Q: The target is the PASTA domain-containing protein from Amycolatopsis mediterranei: MTTVIVTAFAIGIFSRNLPPIGEQILRPMPNVVSRDAADAISELNRLGFTVSQLKQVPGPGKPGSVAVEDPSAGTMAVVGQPVTLSVFK

The starting nanobody is: EVQLVESGGGLVQPGGSLRLSCAASGVTSSTYAMGWFRQAPGKGREFVATHVTLLGRERTNYADSVKGRFTISRDNAGNSVYLQMNSLRAEDTAVYYCLFQDLGVGRNTRIITYWGQGTQVTVSS

Predicted structure:
């Protein structure tokens, strides 16, 4: 049984412009809370992240905007690790 | 199952243009991310461009190295994405991979990323 998005993480590890052995690129998570979810996903893609889970949650925010990002903004995250966005319904 | 078919690669001189195509079949969602990554010999796979369609909204983004020269777009049916590459440079030489994710808004499930087999772009005098 193969999980394609997890495999993309492994590819990123081996394909970086850094020395060929074992290094990962760490980048701070951008702050996408309250932004439009499509905009948030496109910005994450630009930084090399892909979203691994997208949830809809109830709450007071504008429908379609990001309520929570995990890892949280500013967290040093490995490019390719799981990223979850919760989006107001 | 989603399948991706890439086309449009080739050999071109510096300053030239190419248009890459990626056709997705088996798509059952109107909410998705599609895009392009590339990998040059001896280097890591890097982001090129993305097109996100979510809840009737569309967003695009580009790597800084290609902004202003490359344009991502989709056809009217929404199942194909294109990369128009203008003002090509030697450093754009790479295998270009199409990416597709069904975003599945409202599902509490893992998002699967699909990759194409790649198409070679060579920019050389």
């Amino acid at each position: 049984m193969t999980t394609v998005i997890v495999t993309a993480f492994a590819i990123g590890i081996f394909s970086r412009n850094l020395p060929p052995i074992g290094e990962q690129i760490l980048r701070p998570m951008p702050n996408v809370v309250s932004r439009d979810a499509a905009d948030a996903i496109s910005e994450l893609n630009r930084l090399g992240f892909t979203v691994s889970q997208l949830k809809q949650v109830p709450g007071p925010g504008k429908p379609g905007s990001v309520a929570v990002e995990d890892p949280s903004a500013g967290t040093m995250a490995v490019v390719g690790q799981p990223v979850t966005l919760s989006v107001f319904k | 199952e989603v399948q991706l078919v890439e086309s449009g690669g080739g050999l071109v001189q510096p300053g030239g243009s190419l248009r890459l195509s990626c056709a997705a079949s088996g798509v059952t969602s109107s909410t998705y991310a599609m895009g392009w990554f590339r990998q040059a010999p001896g280097k890591g796979r890097e982001f090129v461009a993305t097109h996100v369609t979510l809840l009737g909204r569309e967003r695009t983004n580009y790597a800084d190295s290609v902004k202003g020269r490359f344009t991502i777009s989709r056809d009217n049916a929404g199942n194909s994405v294109y990369l128009q590459m203008n003002s090509l440079r030697a450093e754009d030489t790479a295998v270009y991979y199409c990416l597709f994710q069904d975003l599945g808004v409202g599902r509490n499930t893992r998002i699967i990323t699909y990759w194409g087999q790649g198409t070679q772009v060579t920019v050389s005098s």

A: All structures and binding effects here are model predictions, so experiments might show something different.

Q: Numbering each chain sequentially, what does L99F do in the binder's CDR3?

A: It comes out ahead in the prediction and becomes the working design. Leu99 grazes the target's Thr50, whereas Phe99 grazes its helix residue Asn45. The ring may fill space better, though such light contacts explain little.

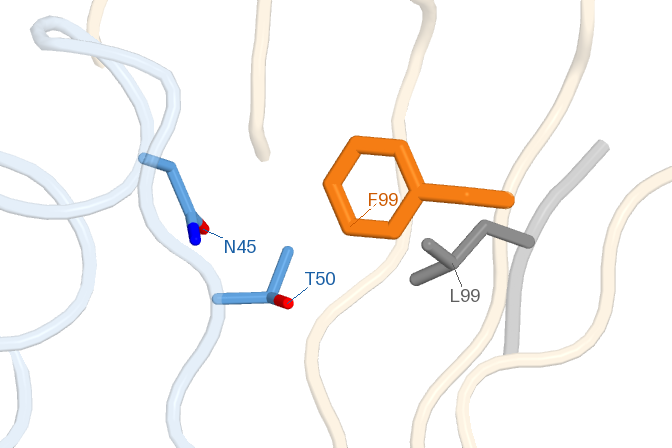
L99F beside target Asn45 and Thr50, with the old side chain gray, the new one orange and target residues blue. Dashes in these pictures mark polar contacts in a single prediction; only those that persist from model to model count as bonds in the text.

Q: With Phe99 in place, what about I112Y in the same loop?

A: Computed binding hardly changes, so Ile112 stays. Neither side chain keeps a lasting contact with the target.

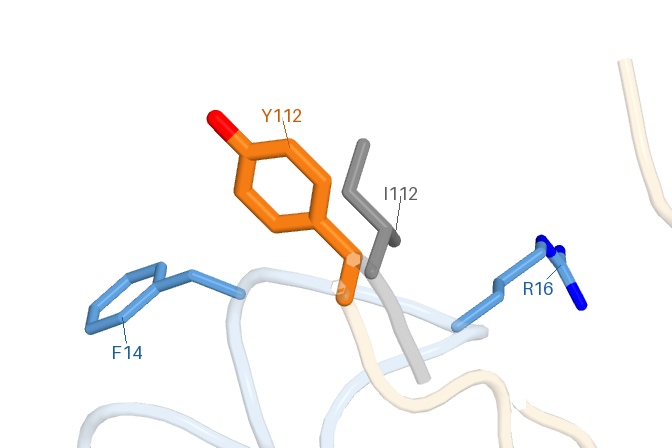
I112Y with target Phe14 and Arg16.

Q: And R110T, also in CDR3?

A: The prediction is about level, and the replacement is not kept. Arginine and threonine both just brush the target's Ser52, so the positive charge seems dispensable.

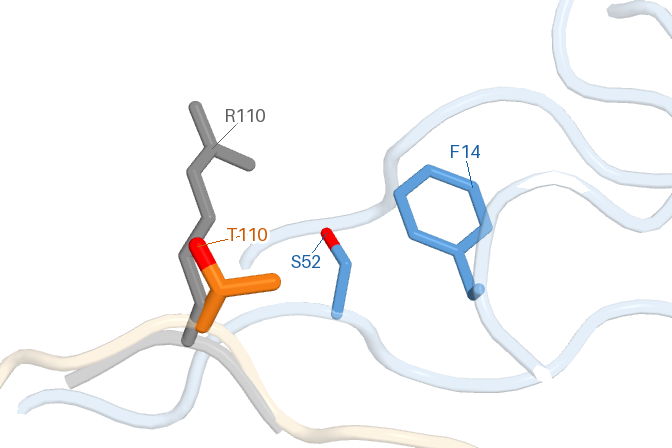
R110T with target Phe14 and Ser52.

Q: What happens with R59M in CDR2?

A: This variant is about as likely to bind, by the model, and Arg59 stays. Methionine loses the salt bridge to the target's Asp36 but still lies against Ala38 and Asp39, which suggests that the charge pair adds little overall.

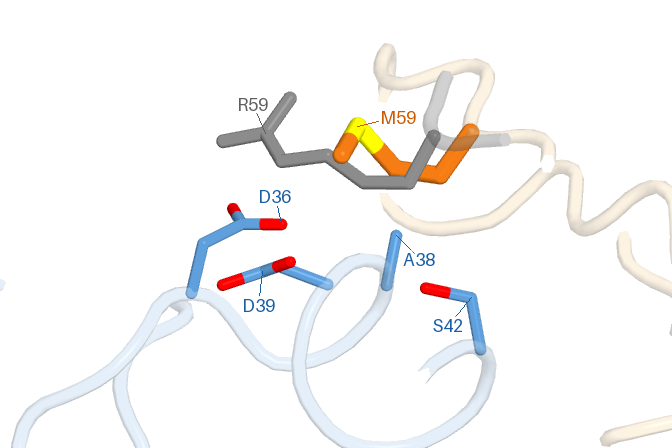
R59M with target Asp36, Ala38, Asp39 and Ser42.

Q: How does G106R in CDR3 fare?

A: It roughly ties with the working design in the prediction and is set aside. Gly106 skims the target's Gln56, while arginine finds no stable partner. A hydrogen bond appears between binder Arg45 and the backbone of target Pro20, without evident benefit.

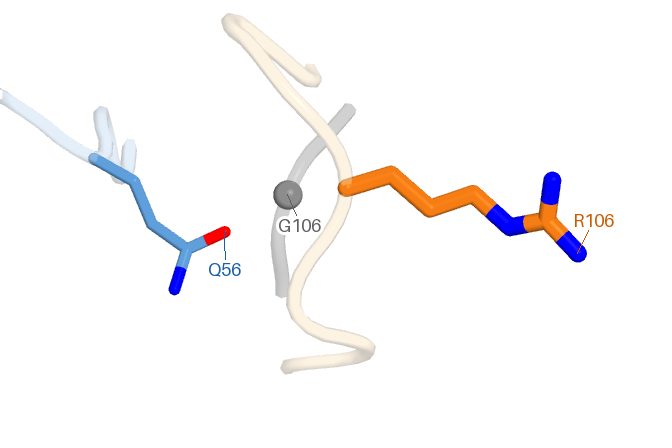
G106R with target Gln56.

Q: What about A33V in CDR1?

A: Computed binding holds steady, and Ala33 remains. Although valine is larger, it makes only the same glancing contact with the target's Ile41 and Asn45.

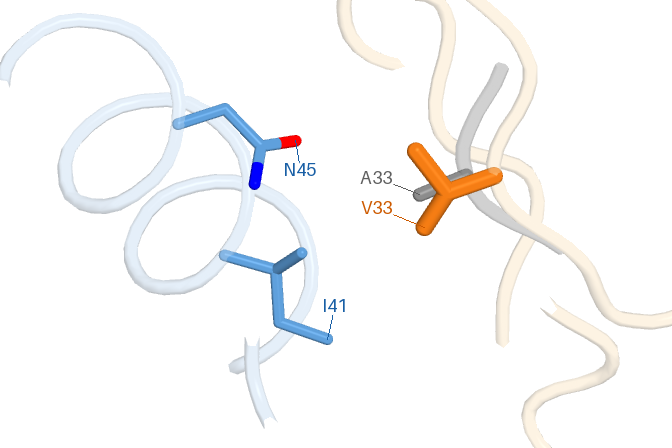
A33V with target Ile41 and Asn45.

Q: What does L54G do in the binder's CDR2?

A: Computed binding goes down, so leucine stays. The binder's Leu54 rests against the target's Ala37 and Leu54, and glycine has no side chain to cover that nonpolar surface. Binder Leu55 picks up contacts with target Ala37 and Ala38, apparently too little to compensate.

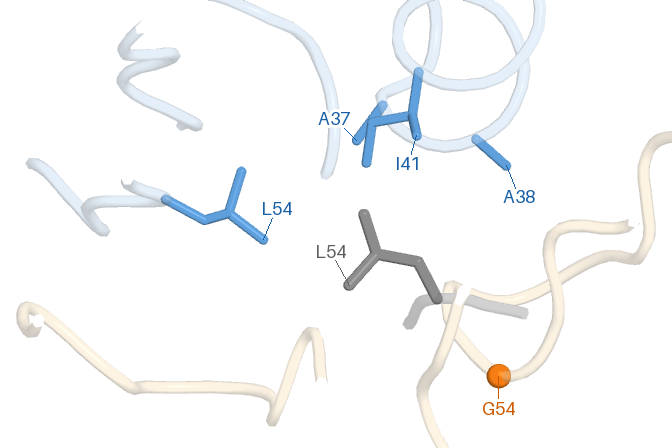
Binder L54G with target Ala37, Ala38, Ile41 and Leu54.

Q: And I111V in CDR3?

A: The prediction is essentially unchanged, and Ile111 is retained. Isoleucine lies along the target's Val51, Ser52, Gln53 and Leu54, with a backbone-to-backbone hydrogen bond to Ser52. The shorter valine loses only Leu54. That target residue gains a contact with binder Leu103 and a backbone hydrogen bond with binder Thr109, which may offset the loss.

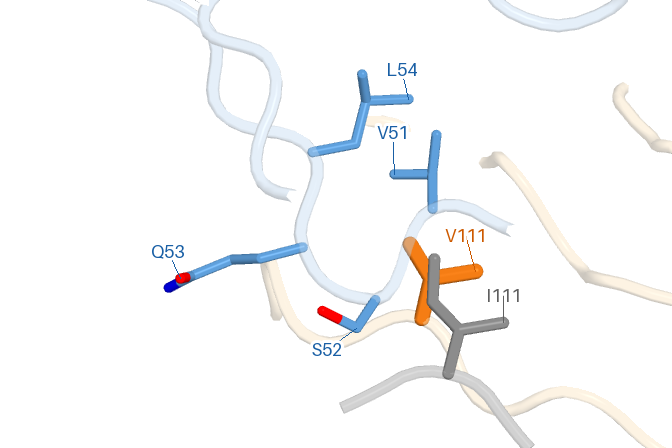
I111V with target Val51, Ser52, Gln53 and Leu54.

Q: How about N108K in that loop?

A: It comes out about even in the prediction and is not adopted. Asn108 contacts the target's Lys55 and hydrogen bonds to the backbone of Gln56, whereas lysine only brushes target Gln53. The contacts don't explain why this loss is tolerated.

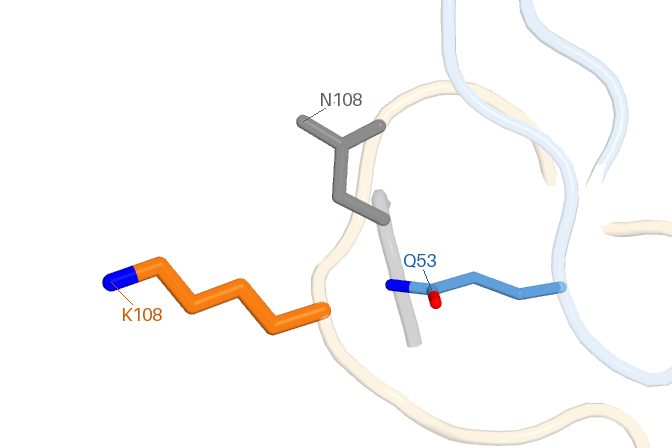
N108K with target Gln53, the old binder overlaid on the new pose.

Q: What does I111Q do?

A: This variant is less likely to bind, by the model, and is dropped. Glutamine keeps the backbone bond to target Ser52 and adds a hydrogen bond to the backbone of target Leu54, but loses isoleucine's packing along that stretch. The nonpolar fit seems to be worth more, even though binder Phe99, Gln101 and Val105 gain contacts.

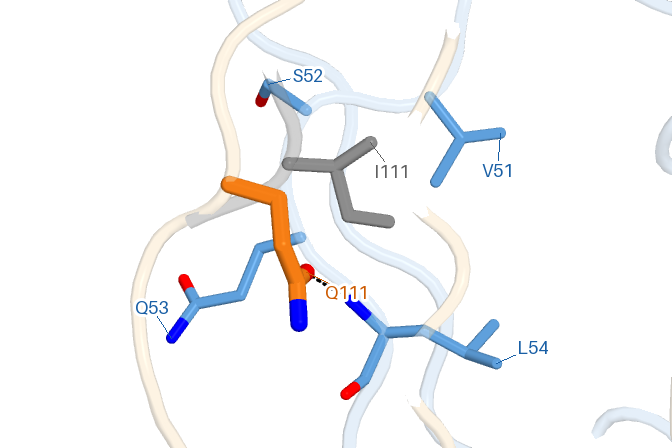
I111Q with target Val51, Ser52, Gln53 and Leu54.

Q: What about V52Y in CDR2?

A: It falls far behind in the prediction, so Val52 stays. Valine sits against Ala38, Ile41 and Ser42 on the target's helix. With tyrosine, the model cannot place the binder reliably. The ring is probably too large for the space, but there is no dependable structure to confirm that.

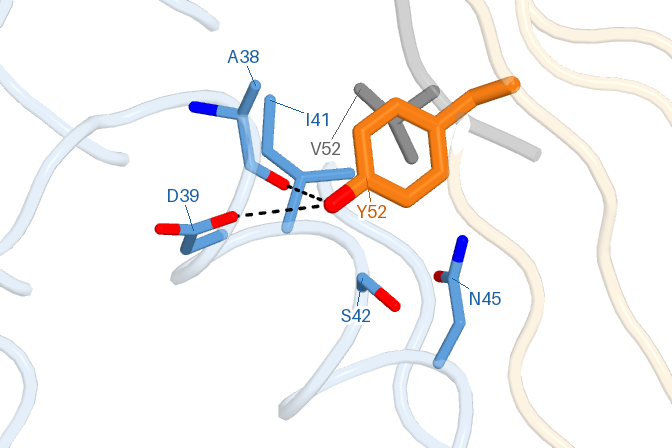
V52Y with target Ala38, Asp39, Ile41, Ser42 and Asn45.

Q: And L103D in CDR3?

A: Computed binding goes down sharply, and Leu103 is kept. Leucine covers the target's Ile41, while aspartate holds no consistent contact. A short, charged side chain is costly to pull out of water and is likely a poor partner for this hydrophobic spot.

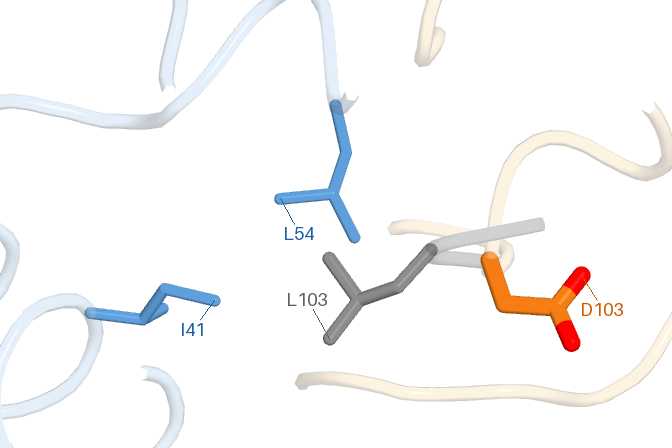
L103D with target Ile41 and Leu54.

Q: Back in CDR2, how does R59F compare?

A: The model finds little difference, so the working design stands. Phenylalanine gives up the salt bridge and lies against the target's Asp36, Ala38 and Asp39. As with methionine, packing seems sufficient here.

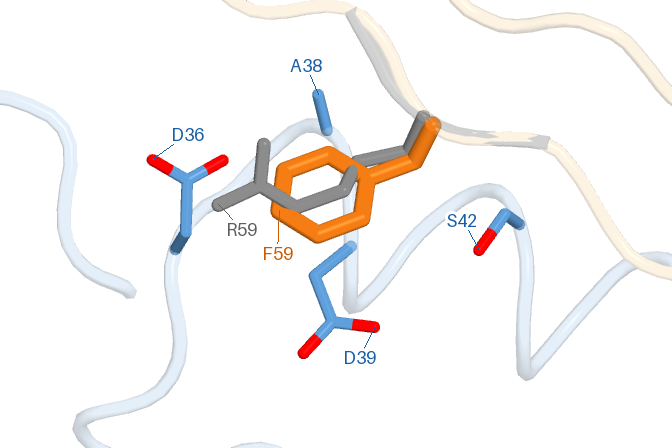
R59F with target Asp36, Ala38, Asp39 and Ser42.

Q: What happens with I111F?

A: It comes out behind in the prediction and is discarded. The backbone bond to target Ser52 survives, but the packing from Val51 to Leu54 disappears, and new contacts from binder Arg45, Asn61 and Thr113 don't make up for it. Since valine is tolerated while glutamine and phenylalanine are not, the position appears to need a compact shape as well as hydrophobicity.

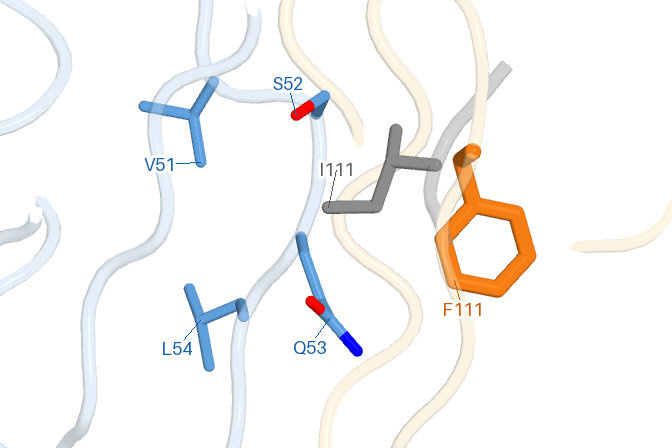
I111F with target Val51, Ser52, Gln53 and Leu54.

Q: How about T113Q, further along CDR3?

A: By the model, binding becomes less likely, so Thr113 stays. Threonine only grazes the target's Thr50 here, whereas glutamine both presses against it and hydrogen bonds to it. These added contacts leave the decline unexplained.

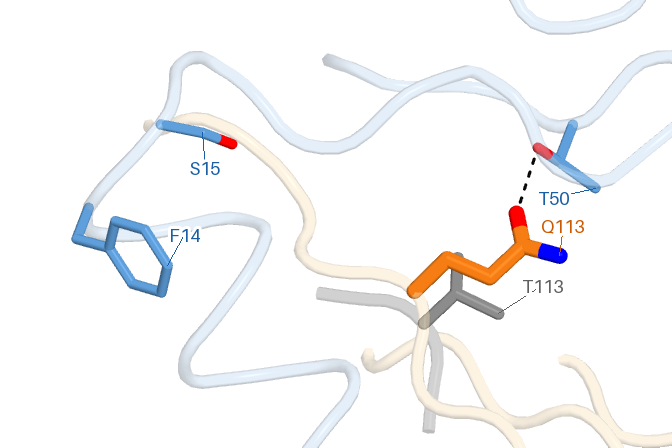
T113Q with target Phe14, Ser15 and Thr50.

Q: What does G104V do in CDR3?

A: Computed binding goes up, and Val104 joins Phe99 in the working design. Glycine has no regular contact, and valine itself only skims the target's Leu54. However, binder Leu103 and Val105 now settle against that leucine, and binder Gly106 forms a backbone-to-backbone hydrogen bond with it. Valine is less flexible than glycine and may hold the loop in a shape that suits the target's strand.

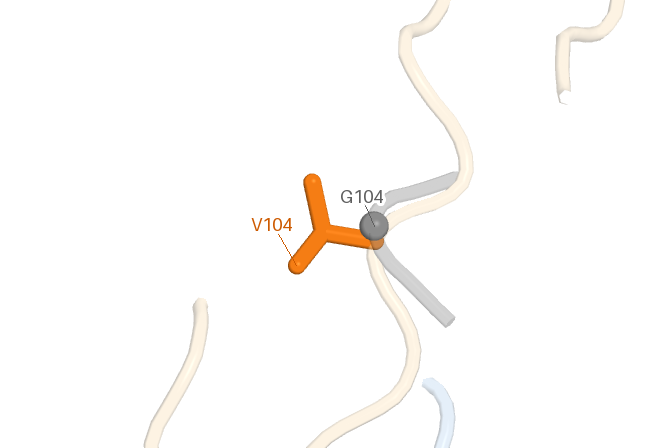
G104V, with no target residue near enough to be drawn.

Q: And V105F next door?

A: This variant comes out ahead in the prediction and is carried forward. Val105 lies against the target's Leu54, Lys55 and Gln56, and Phe105 keeps those contacts while reaching target Val87. The ring plausibly helps by covering more nonpolar strand surface. Binder Phe99 also packs against target Asn45, and the backbone of binder Gly106 gains a hydrogen bond to target Gln53.

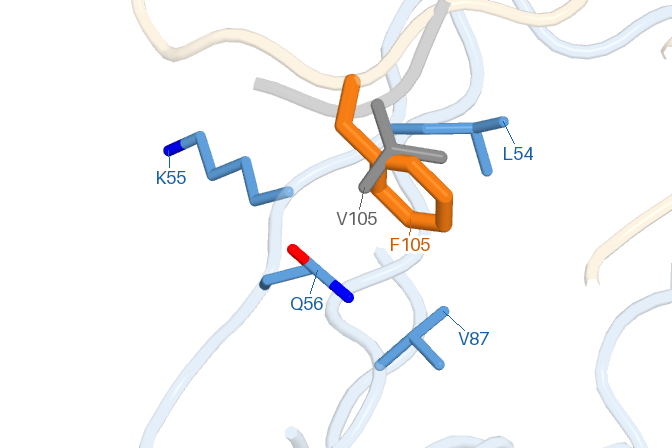
V105F with target Leu54, Lys55, Gln56 and Val87.

Q: What about R59E in CDR2?

A: Computed binding stays about the same, and Arg59 remains. Glutamate trades the salt bridge for a negative charge near the target's Asp36 and Asp39, yet still rests against Ala38 and Asp39. Every residue tried here keeps that packing, so charge seems to matter little, perhaps because water screens it.

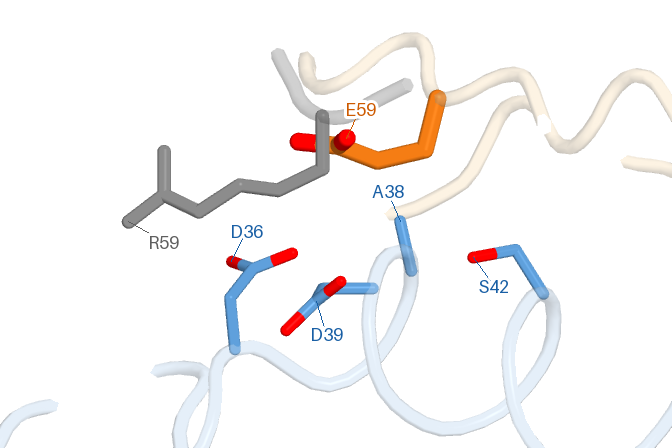
R59E with target Asp36, Ala38, Asp39 and Ser42.

Q: Which design is best overall?

A: The one carrying L99F/G104V/V105F, which comes out far ahead of the start in the prediction and has a confidently modelled interface. Its sequence is: EVQLVESGGGLVQPGGSLRLSCAASGVTSSTYAMGWFRQAPGKGREFVATHVTLLGRERTNYADSVKGRFTISRDNAGNSVYLQMNSLRAEDTAVYYCFFQDLVFGRNTRIITYWGQGTQVTVSS

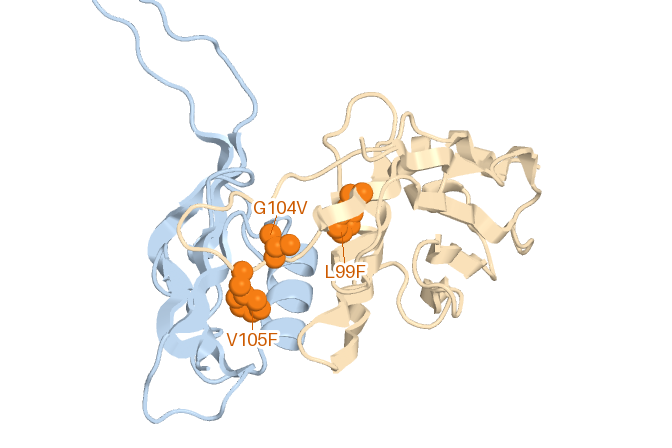
The whole final complex, with the target pale blue, the binder pale orange and the L99F/G104V/V105F side chains as orange spheres.

Q: What does this target want from a binder?

A: The predictions favor well-fitted nonpolar side chains over the target's helix and neighboring strand. On the binder, that means a small branched residue like Val52 against the helix, Leu54 over target Ala37 and Leu54, and Leu103 over target Ile41 and Leu54. Binder Phe47, Thr50 and Asn61 also contact the helix, though no variant tests them.

In CDR3, they favor phenylalanine at 99, valine at 104, a ring at 105 that reaches target Val87, and isoleucine or valine at 111. Binder Gly106 and Ile111 add backbone hydrogen bonds to target Leu54 and Ser52, respectively.

The binder changes they disfavor are a bulky ring at 52, glycine at 54, a negative charge at 103, glutamine or phenylalanine at 111, and glutamine at 113. Position 59 accepts either charge or none, and the replacements tried at 33, 106, 108, 110 and 112 make little difference. Across these variants, shape and nonpolar fit seem to count for more in predicted binding than a salt bridge or an extra side-chain hydrogen bond.